Substitutions in a minibinder against a Nitrospirota response regulator

The target was a response regulator transcription factor from Nitrospirota, possibly a single domain of it.

Target sequence: MPTALKKAVVEIKKEVVPNPVKARQITPREMEVLRLAALGFKNREIAEQLGVRPKTVETHRANIMNKLAFRNVAQLVRYAIAKGIIPIDAE

Starting minibinder sequence: MTPAEARRLVRRMIRQATDLRALYRDLTLTLARLYFAMSGPGREAVMDIFYDAIQLVQDAIDAQEAREQ

This is the structural model for those sequences.
Amino acid sequence: MPTALKKAVVEIKKEVVPNPVKARQITPREMEVLRLAALGFKNREIAEQLGVRPKTVETHRANIMNKLAFRNVAQLVRYAIAKGIIPIDAE
Amino acid sequence: MTPAEARRLVRRMIRQATDLRALYRDLTLTLARLYFAMSGPGREAVMDIFYDAIQLVQDAIDAQEAREQ
């Protein structure tokens, strides 16, 4: 097997977006946090909307990033858009 | 929209913004609309421009919040 082919397979593997099936490991509360975080709400604003403490929101955000293997917010936003979580018609 | 137009729009949005979190939201909503509206060559480049802008705004938000702590 040529080395260039193995390198191409590795790069394809790096381009794999987190599998939506693993999203079922995200709790309903974590999914709500994900949606609001993707829209740019502060942890305090998210906490108020969900009736929890800001520290709890921080924990949820960390868990989401780890579970979905997000390394930055752009990956979180891309996921939310692809999943249809962000309302385009905001009503 | 071309990549050049996208860069110009993003720069305008950043220059006009007074609230980083509102800017983040506006960039994200604009990207979402473009994600479903666009097709053909240049679409991915336009999306990347918005993704990069959103990340920069998040970095600025993080820096601001760290200063407040």

All structures and outcomes here came from computational prediction, and none was measured in an assay.

Trial 1 made the substitution Arg21→Lys in the binder's second helix. Its predicted interface with the target was likely worse than that of the starting sequence, which remained the working design. Lysine kept the positive charge but gave up arginine's broad, hydrogen-bonding guanidinium group. Neither binder could be placed reliably on the target, so no contact explained the difference.

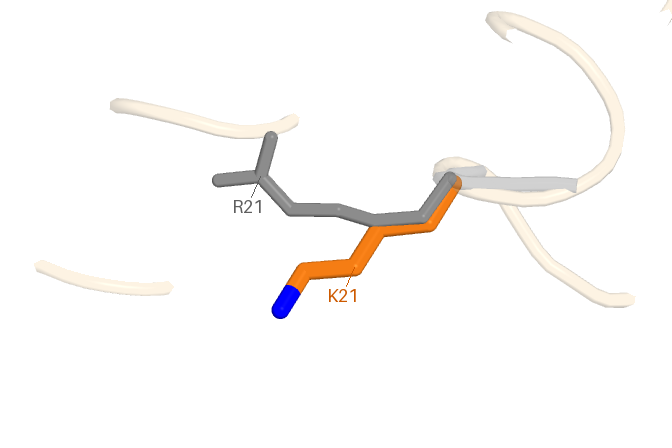
Binder Arg21→Lys, with the old side chain in gray and the new in orange; target residues, otherwise blue, were too distant to be drawn. Each close-up shows one of several predicted models, with close polar atoms joined by dashes; the discussion ignores those that don't recur across predictions.

In trial 2, the Thr28→Met variant showed about the same predicted binding as the working design. The methionine, on helix 2, lay against target Val77, Ile81 and Ile86, whereas the threonine version had no dependable placement. A flexible nonpolar side chain was a reasonable match for these hydrophobic residues, but it brought no clear gain, and threonine stayed.

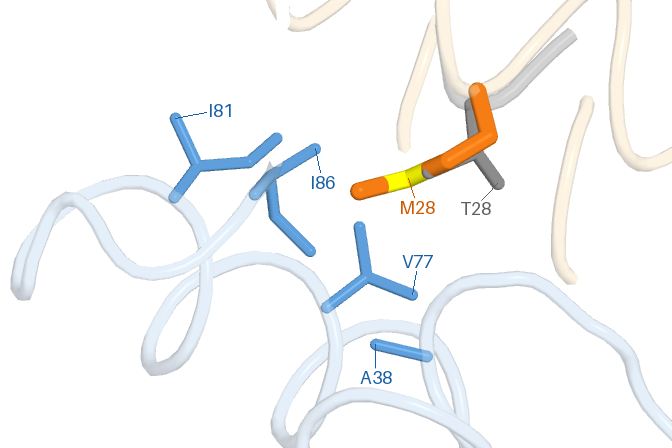
Binder Thr28→Met with target Ala38, Val77, Ile81 and Ile86.

Trial 3, Arg33→Gly in helix 2, gave a weaker predicted binder than the working design. The complex was uncertain both before and after. Glycine removed a charged side chain and tends to loosen helices, either of which could have contributed.

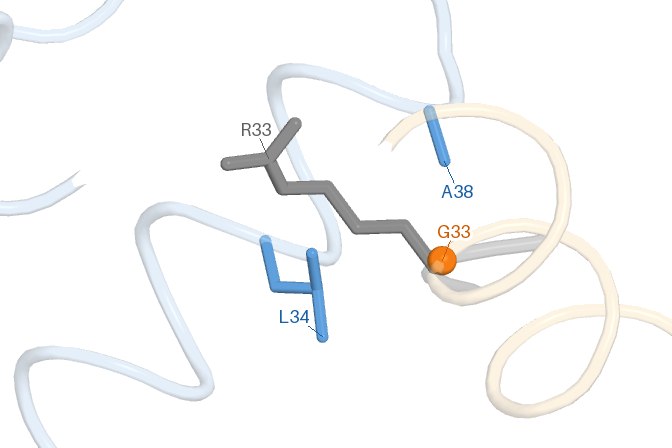
Binder Arg33→Gly with target Leu34 and Ala38.

Trial 4 made Arg25→Lys, also in helix 2, and the modelled interface was likely poorer than that of the working design. There were again no reliable contacts to compare. As at binder position 21, positive charge alone apparently did not replace arginine.

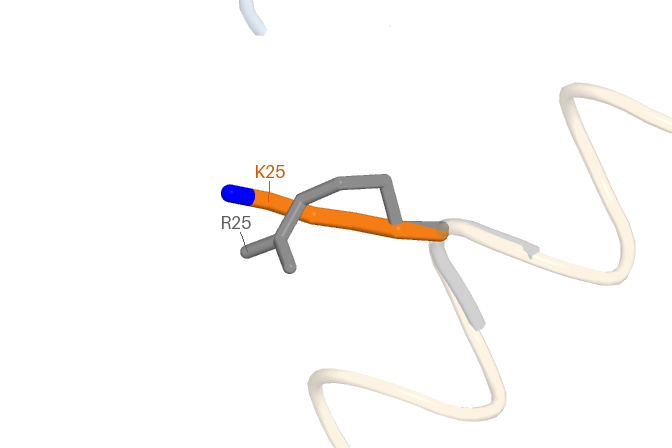
Binder Arg25→Lys, with no target residue near enough to be drawn.

Trial 5 combined Arg25→Met and Leu31→Tyr, and the variant showed poorer predicted binding. Helix 2 lost a charge at one position and gained a bulky aromatic ring at the other. The binder still had no settled position on the target, and the decline could not be assigned to either substitution.

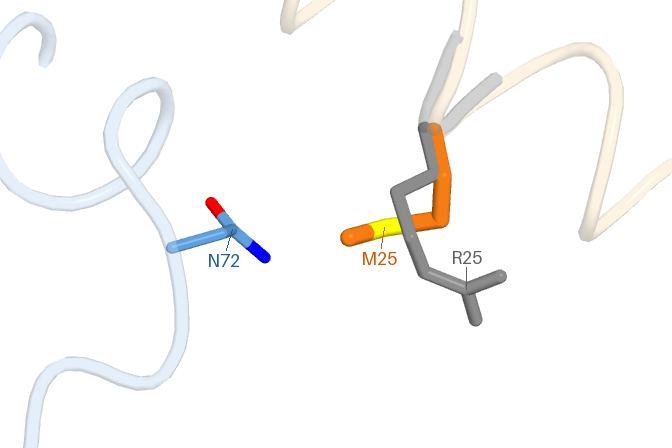
Binder Arg25→Met with target Asn72.

In trial 6, Leu31→Ser was predicted to make a weaker binder than the working design. Neither model gave trustworthy contacts. Serine is polar and a poorer helix former than leucine, so it may have been ill suited to this part of helix 2.

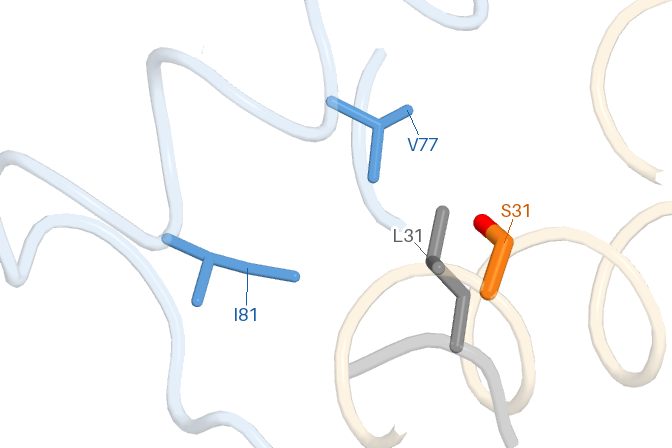
Binder Leu31→Ser with target Val77 and Ile81.

Trial 7 paired Ala22→Arg with Phe36→Arg in helix 2. The computed interface was likely better than that of the working design, and both substitutions were carried forward. The previously uncertain binder now took a defined position, with its Arg36 against target Ile88 and its Arg22 making no consistent contact with the target.

Arginine has a hydrocarbon stem that can rest on a nonpolar residue while its charged tip stays in water, which may have suited position 36. Because the two substitutions arrived together, however, neither could be given the credit.

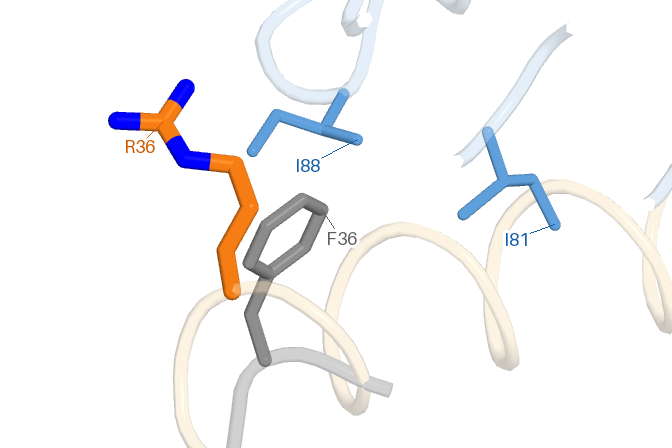
Binder Phe36→Arg with target Ile81 and Ile88.

In trial 8, the Ala32→Thr variant showed poorer predicted binding and was set aside. The alanine, on helix 2, had touched target Ile81 and Ile86. Threonine kept Ile86 but exchanged Ile81 for Ile88, and binder Tyr35 lost its contact with target Ala82. This suggested a close fit with little room for a branched, partly polar side chain.

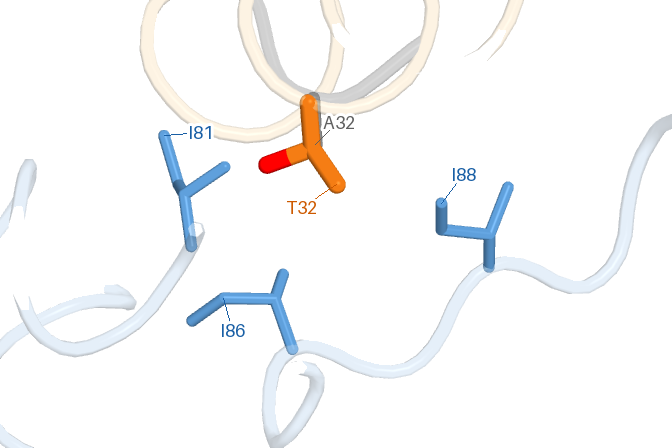
Binder Ala32→Thr with target Ile81, Ile86 and Ile88.

Trial 9, Leu31→Ala in helix 2, gave a stronger predicted binder and became the working design. Leucine had rested against target Ile81, which alanine only grazed. Elsewhere, binder Met47 gained contact with that same isoleucine, while binder Arg25 lost its contact with target Leu39.

Shortening the side chain may have made room for the methionine. Serine was also small and had fared worse here, though in an earlier background, so alanine's nonpolar character and preference for helices plausibly mattered along with its size.

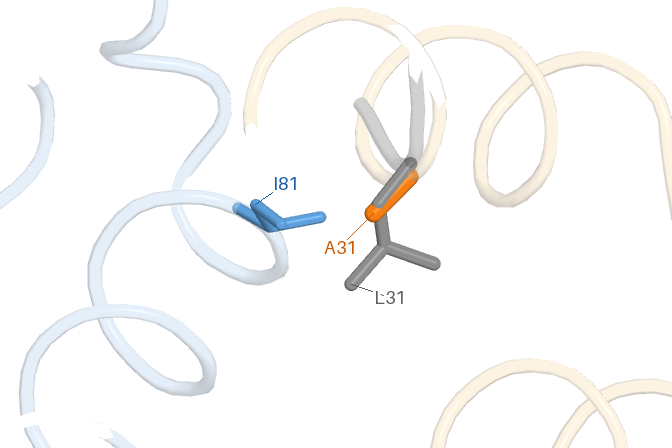
Binder Leu31→Ala with target Ile81.

Trial 10 made Tyr51→Pro in the binder's third helix. The predicted interface was likely better than that of the working design, and proline was kept. Tyrosine had lain against target Val77 and Arg78, whereas proline met Ala74 and Arg78 as the binder shifted. Binder Met47 gained a hydrogen bond from its backbone to target Arg78, along with packing against Arg78 and Ala82. Binder Ala32 lost contact with target Ile81.

Proline usually carries a cost within a helix because it lacks a backbone amide hydrogen. Here its compact ring may have let helix 3 settle more favorably against the target, outweighing that cost.

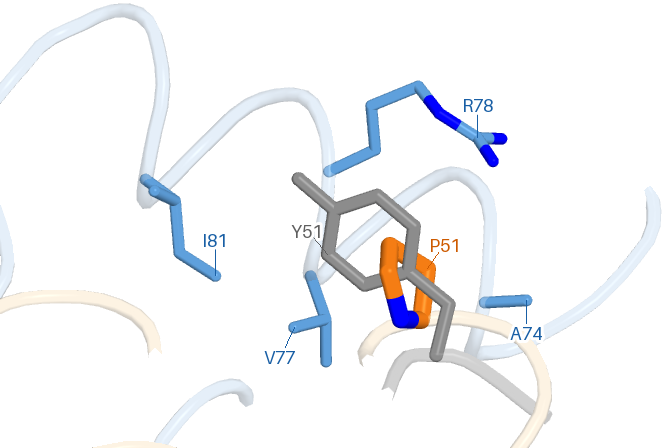
Binder Tyr51→Pro with target Ala74, Val77, Arg78 and Ile81.

In trial 11, the Met47→Ala variant showed poorer modelled binding. The backbone of this helix 3 residue still formed its hydrogen bond to target Arg78, but the packing against target Arg78, Ile81 and Ala82 disappeared. Since the hydrogen bond survived, the decline pointed to the long nonpolar side chain as a contributor in itself, and methionine stayed.

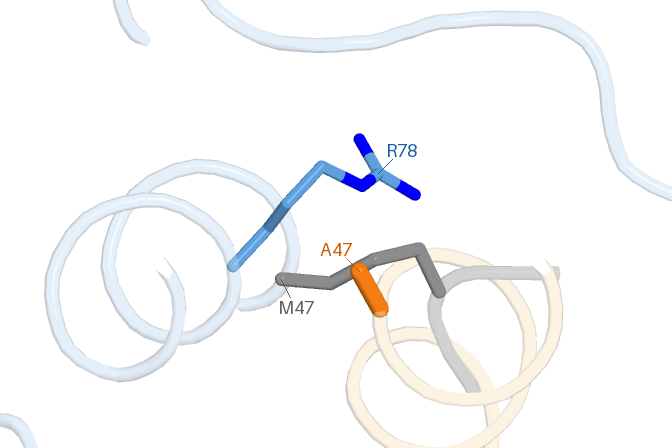
Binder Met47→Ala with target Arg78.

Trial 12 combined Tyr35→Leu in helix 2 with Glu65→Gly in helix 3, giving a far weaker predicted binder than the working design. The tyrosine had spanned target Ile81 and Ala82, while leucine reached only Ile81. Binder position 65 made no lasting contact with the target in either form. Reduced coverage was one possible cause, but glycine could also have destabilized its helix without touching the target, and the trial did not separate the two.

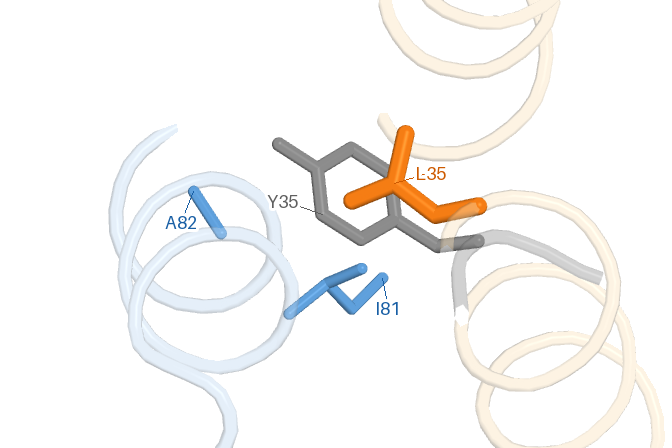
Binder Tyr35→Leu with target Ile81 and Ala82.

Trial 13 made Arg33→Val in helix 2 and Pro51→Glu in helix 3. The computed interface was likely far worse than that of the working design. The binder moved, so that its position 33 left target Ile88 for Val17, Arg78 and Ile81, and its position 51 left target Ala74 and Arg78 for Met1, Pro2 and Leu5. Binder Tyr24 lost target Ala38, and binder Met47 lost both its hydrogen bond and its packing with target Arg78.

The new contacts thus came at the expense of the established arrangement. A charged glutamate may have fitted poorly in the space proline occupied, or valine may have been too short to replace arginine; neither effect was isolated.

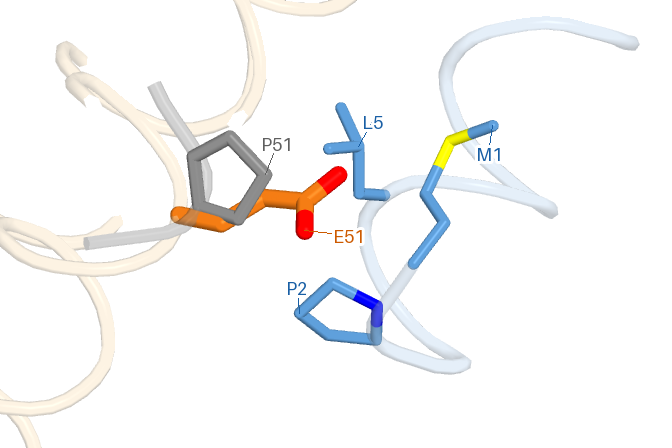
Binder Pro51→Glu with target Met1, Pro2 and Leu5.

In trial 14, the Ala32→Phe variant showed much poorer predicted binding. Alanine had sat against target Ile86, but with phenylalanine the binder could no longer be placed reliably. Together with the threonine result, this suggested that helix 2 approached the target too closely here to admit a larger residue, even a hydrophobic one facing a hydrophobic surface.

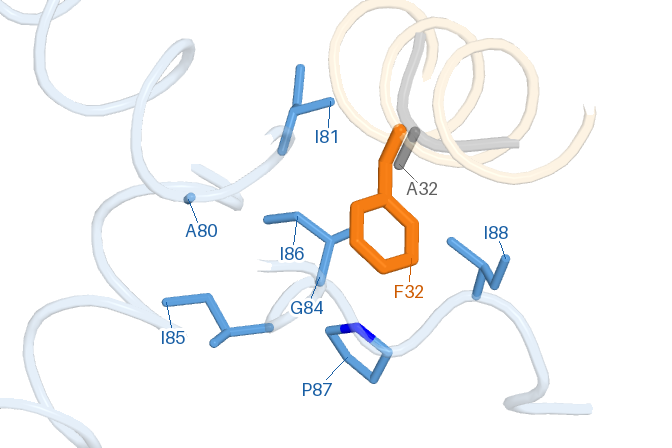
Binder Ala32→Phe overlaid on the earlier complex, with target residues including Ile81, Ile86 and Ile88.

Trial 15, Tyr24→Ala in helix 2, was predicted to give a far weaker binder than the working design. Tyrosine had covered target Ala38, Leu39, Gly40 and Val73, bridging two stretches that lie far apart in sequence. With alanine, the model found no dependable arrangement of the complex. The ring therefore appeared to anchor the binder.

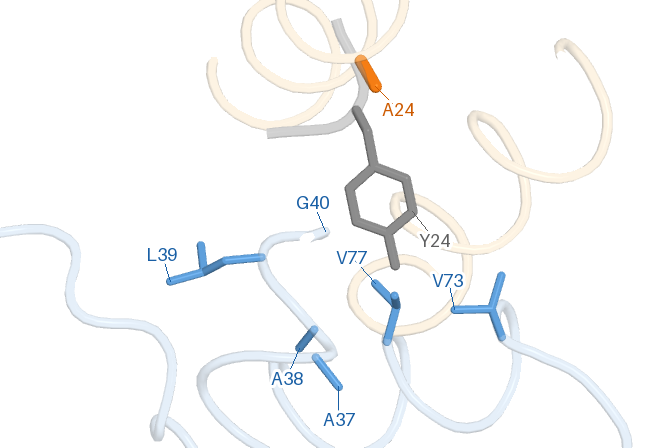
Binder Tyr24→Ala overlaid on the earlier complex, with target Ala37, Ala38, Leu39, Gly40, Val73 and Val77.

Trial 16 made Tyr24→Phe at the same position. The modelled interface was likely better than that of the working design, and the substitution was carried forward. Phenylalanine kept the contacts with target Ala38, Leu39, Gly40 and Val73 and added Val77, although binder Gln55 stopped packing against target Val73. Read alongside the alanine variant, this suggested that the largely nonpolar patch favored an aromatic ring and accommodated it better without a hydroxyl group.

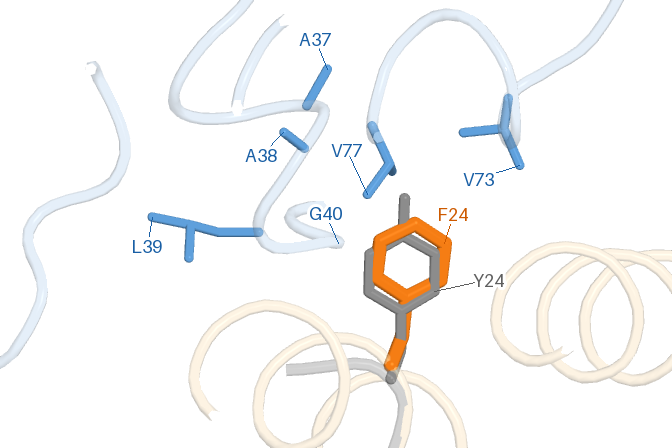
Binder Tyr24→Phe with target Ala37, Ala38, Leu39, Gly40, Val73 and Val77.

In trial 17, the Gln55→Glu variant showed poorer predicted binding. The glutamine, on helix 3, had touched target Asn72 and formed hydrogen bonds to the backbone of target Val73 and Ala74. Glutamate instead bonded to Asn72 and lay against Asn72 and Ala74. Binder Met47 lost its hydrogen bond to target Arg78 and its contact with Ala82, and binder Pro51 lost target Ala74.

New contacts from binder Thr28 to target Val77, and from binder Phe50 to target Val77 and Ile81, did not compensate. The neutral amide's bonds to the target backbone may have held helix 3 in register, a role that the similarly shaped carboxylate did not fill.

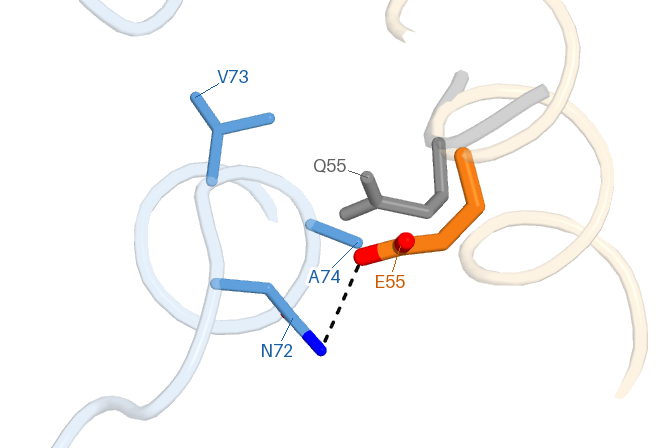
Binder Gln55→Glu with target Asn72, Val73 and Ala74.

Trial 18 paired Arg33→Tyr in helix 2 with Ile54→Phe in helix 3 and gave a far weaker predicted binder than the working design. The arginine had lain against target Ile88 and formed a hydrogen bond to its backbone, whereas tyrosine scarcely reached it. Binder position 54 contacted target Val77 before and after. Farther away, binder Phe24 lost its packing against target Leu39, binder Arg25 lost its hydrogen bond to that residue's backbone, and binder Met47 lost target Ala82. The missing arginine, the added bulk at position 54, or both may have unseated the helices.

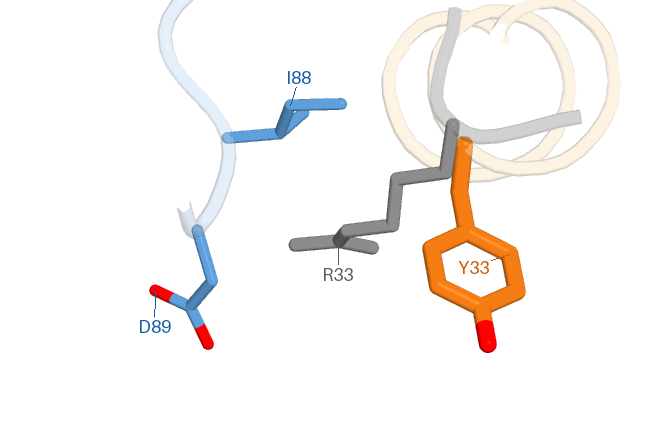
Binder Arg33→Tyr with target Ile88 and Asp89.

The best design overall was the one from trial 16, carrying Ala22→Arg, Tyr24→Phe, Leu31→Ala, Phe36→Arg and Tyr51→Pro. It was predicted to bind far better than the start, and its interface was modelled with confidence.

Final sequence: MTPAEARRLVRRMIRQATDLRRLFRDLTLTAARLYRAMSGPGREAVMDIFPDAIQLVQDAIDAQEAREQ

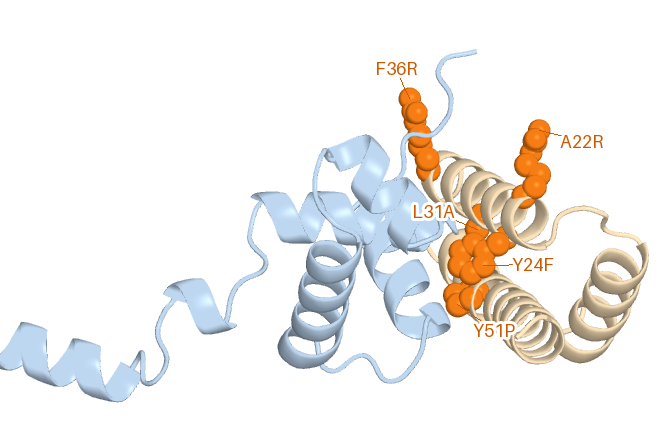
The whole final complex, with the target in pale blue, the binder in pale orange and the side chains that differ from the start as orange spheres.

Taken together, the predictions favored a binder that covered the target's nonpolar surface with two helices. Binder position 24 called for an aromatic ring, best phenylalanine among those tried, over target Ala38 to Gly40, Val73 and Val77. Position 47 favored a long nonpolar side chain across target Arg78, Ile81 and Ala82. Binder Tyr35 and Ile54 extended this packing, though each was varied only alongside another substitution. Around these larger residues, the models preferred compact ones: alanine at binder positions 31 and 32, and proline at 51.

The favored design also used polar side chains to reach the target's backbone. Binder Arg21, Arg25, Thr28 and Arg33 formed hydrogen bonds to target Gly40, Leu39, Ala38 and Ile88, respectively, and binder Gln55 to target Val73 and Ala74, while binder Arg36 rested against target Ile88. On the binder, the predictions argued against enlarging position 32, trimming 24 or 47 to alanine, placing serine at 31 or glutamate at 55, and replacing the arginines at 21, 25 and 33.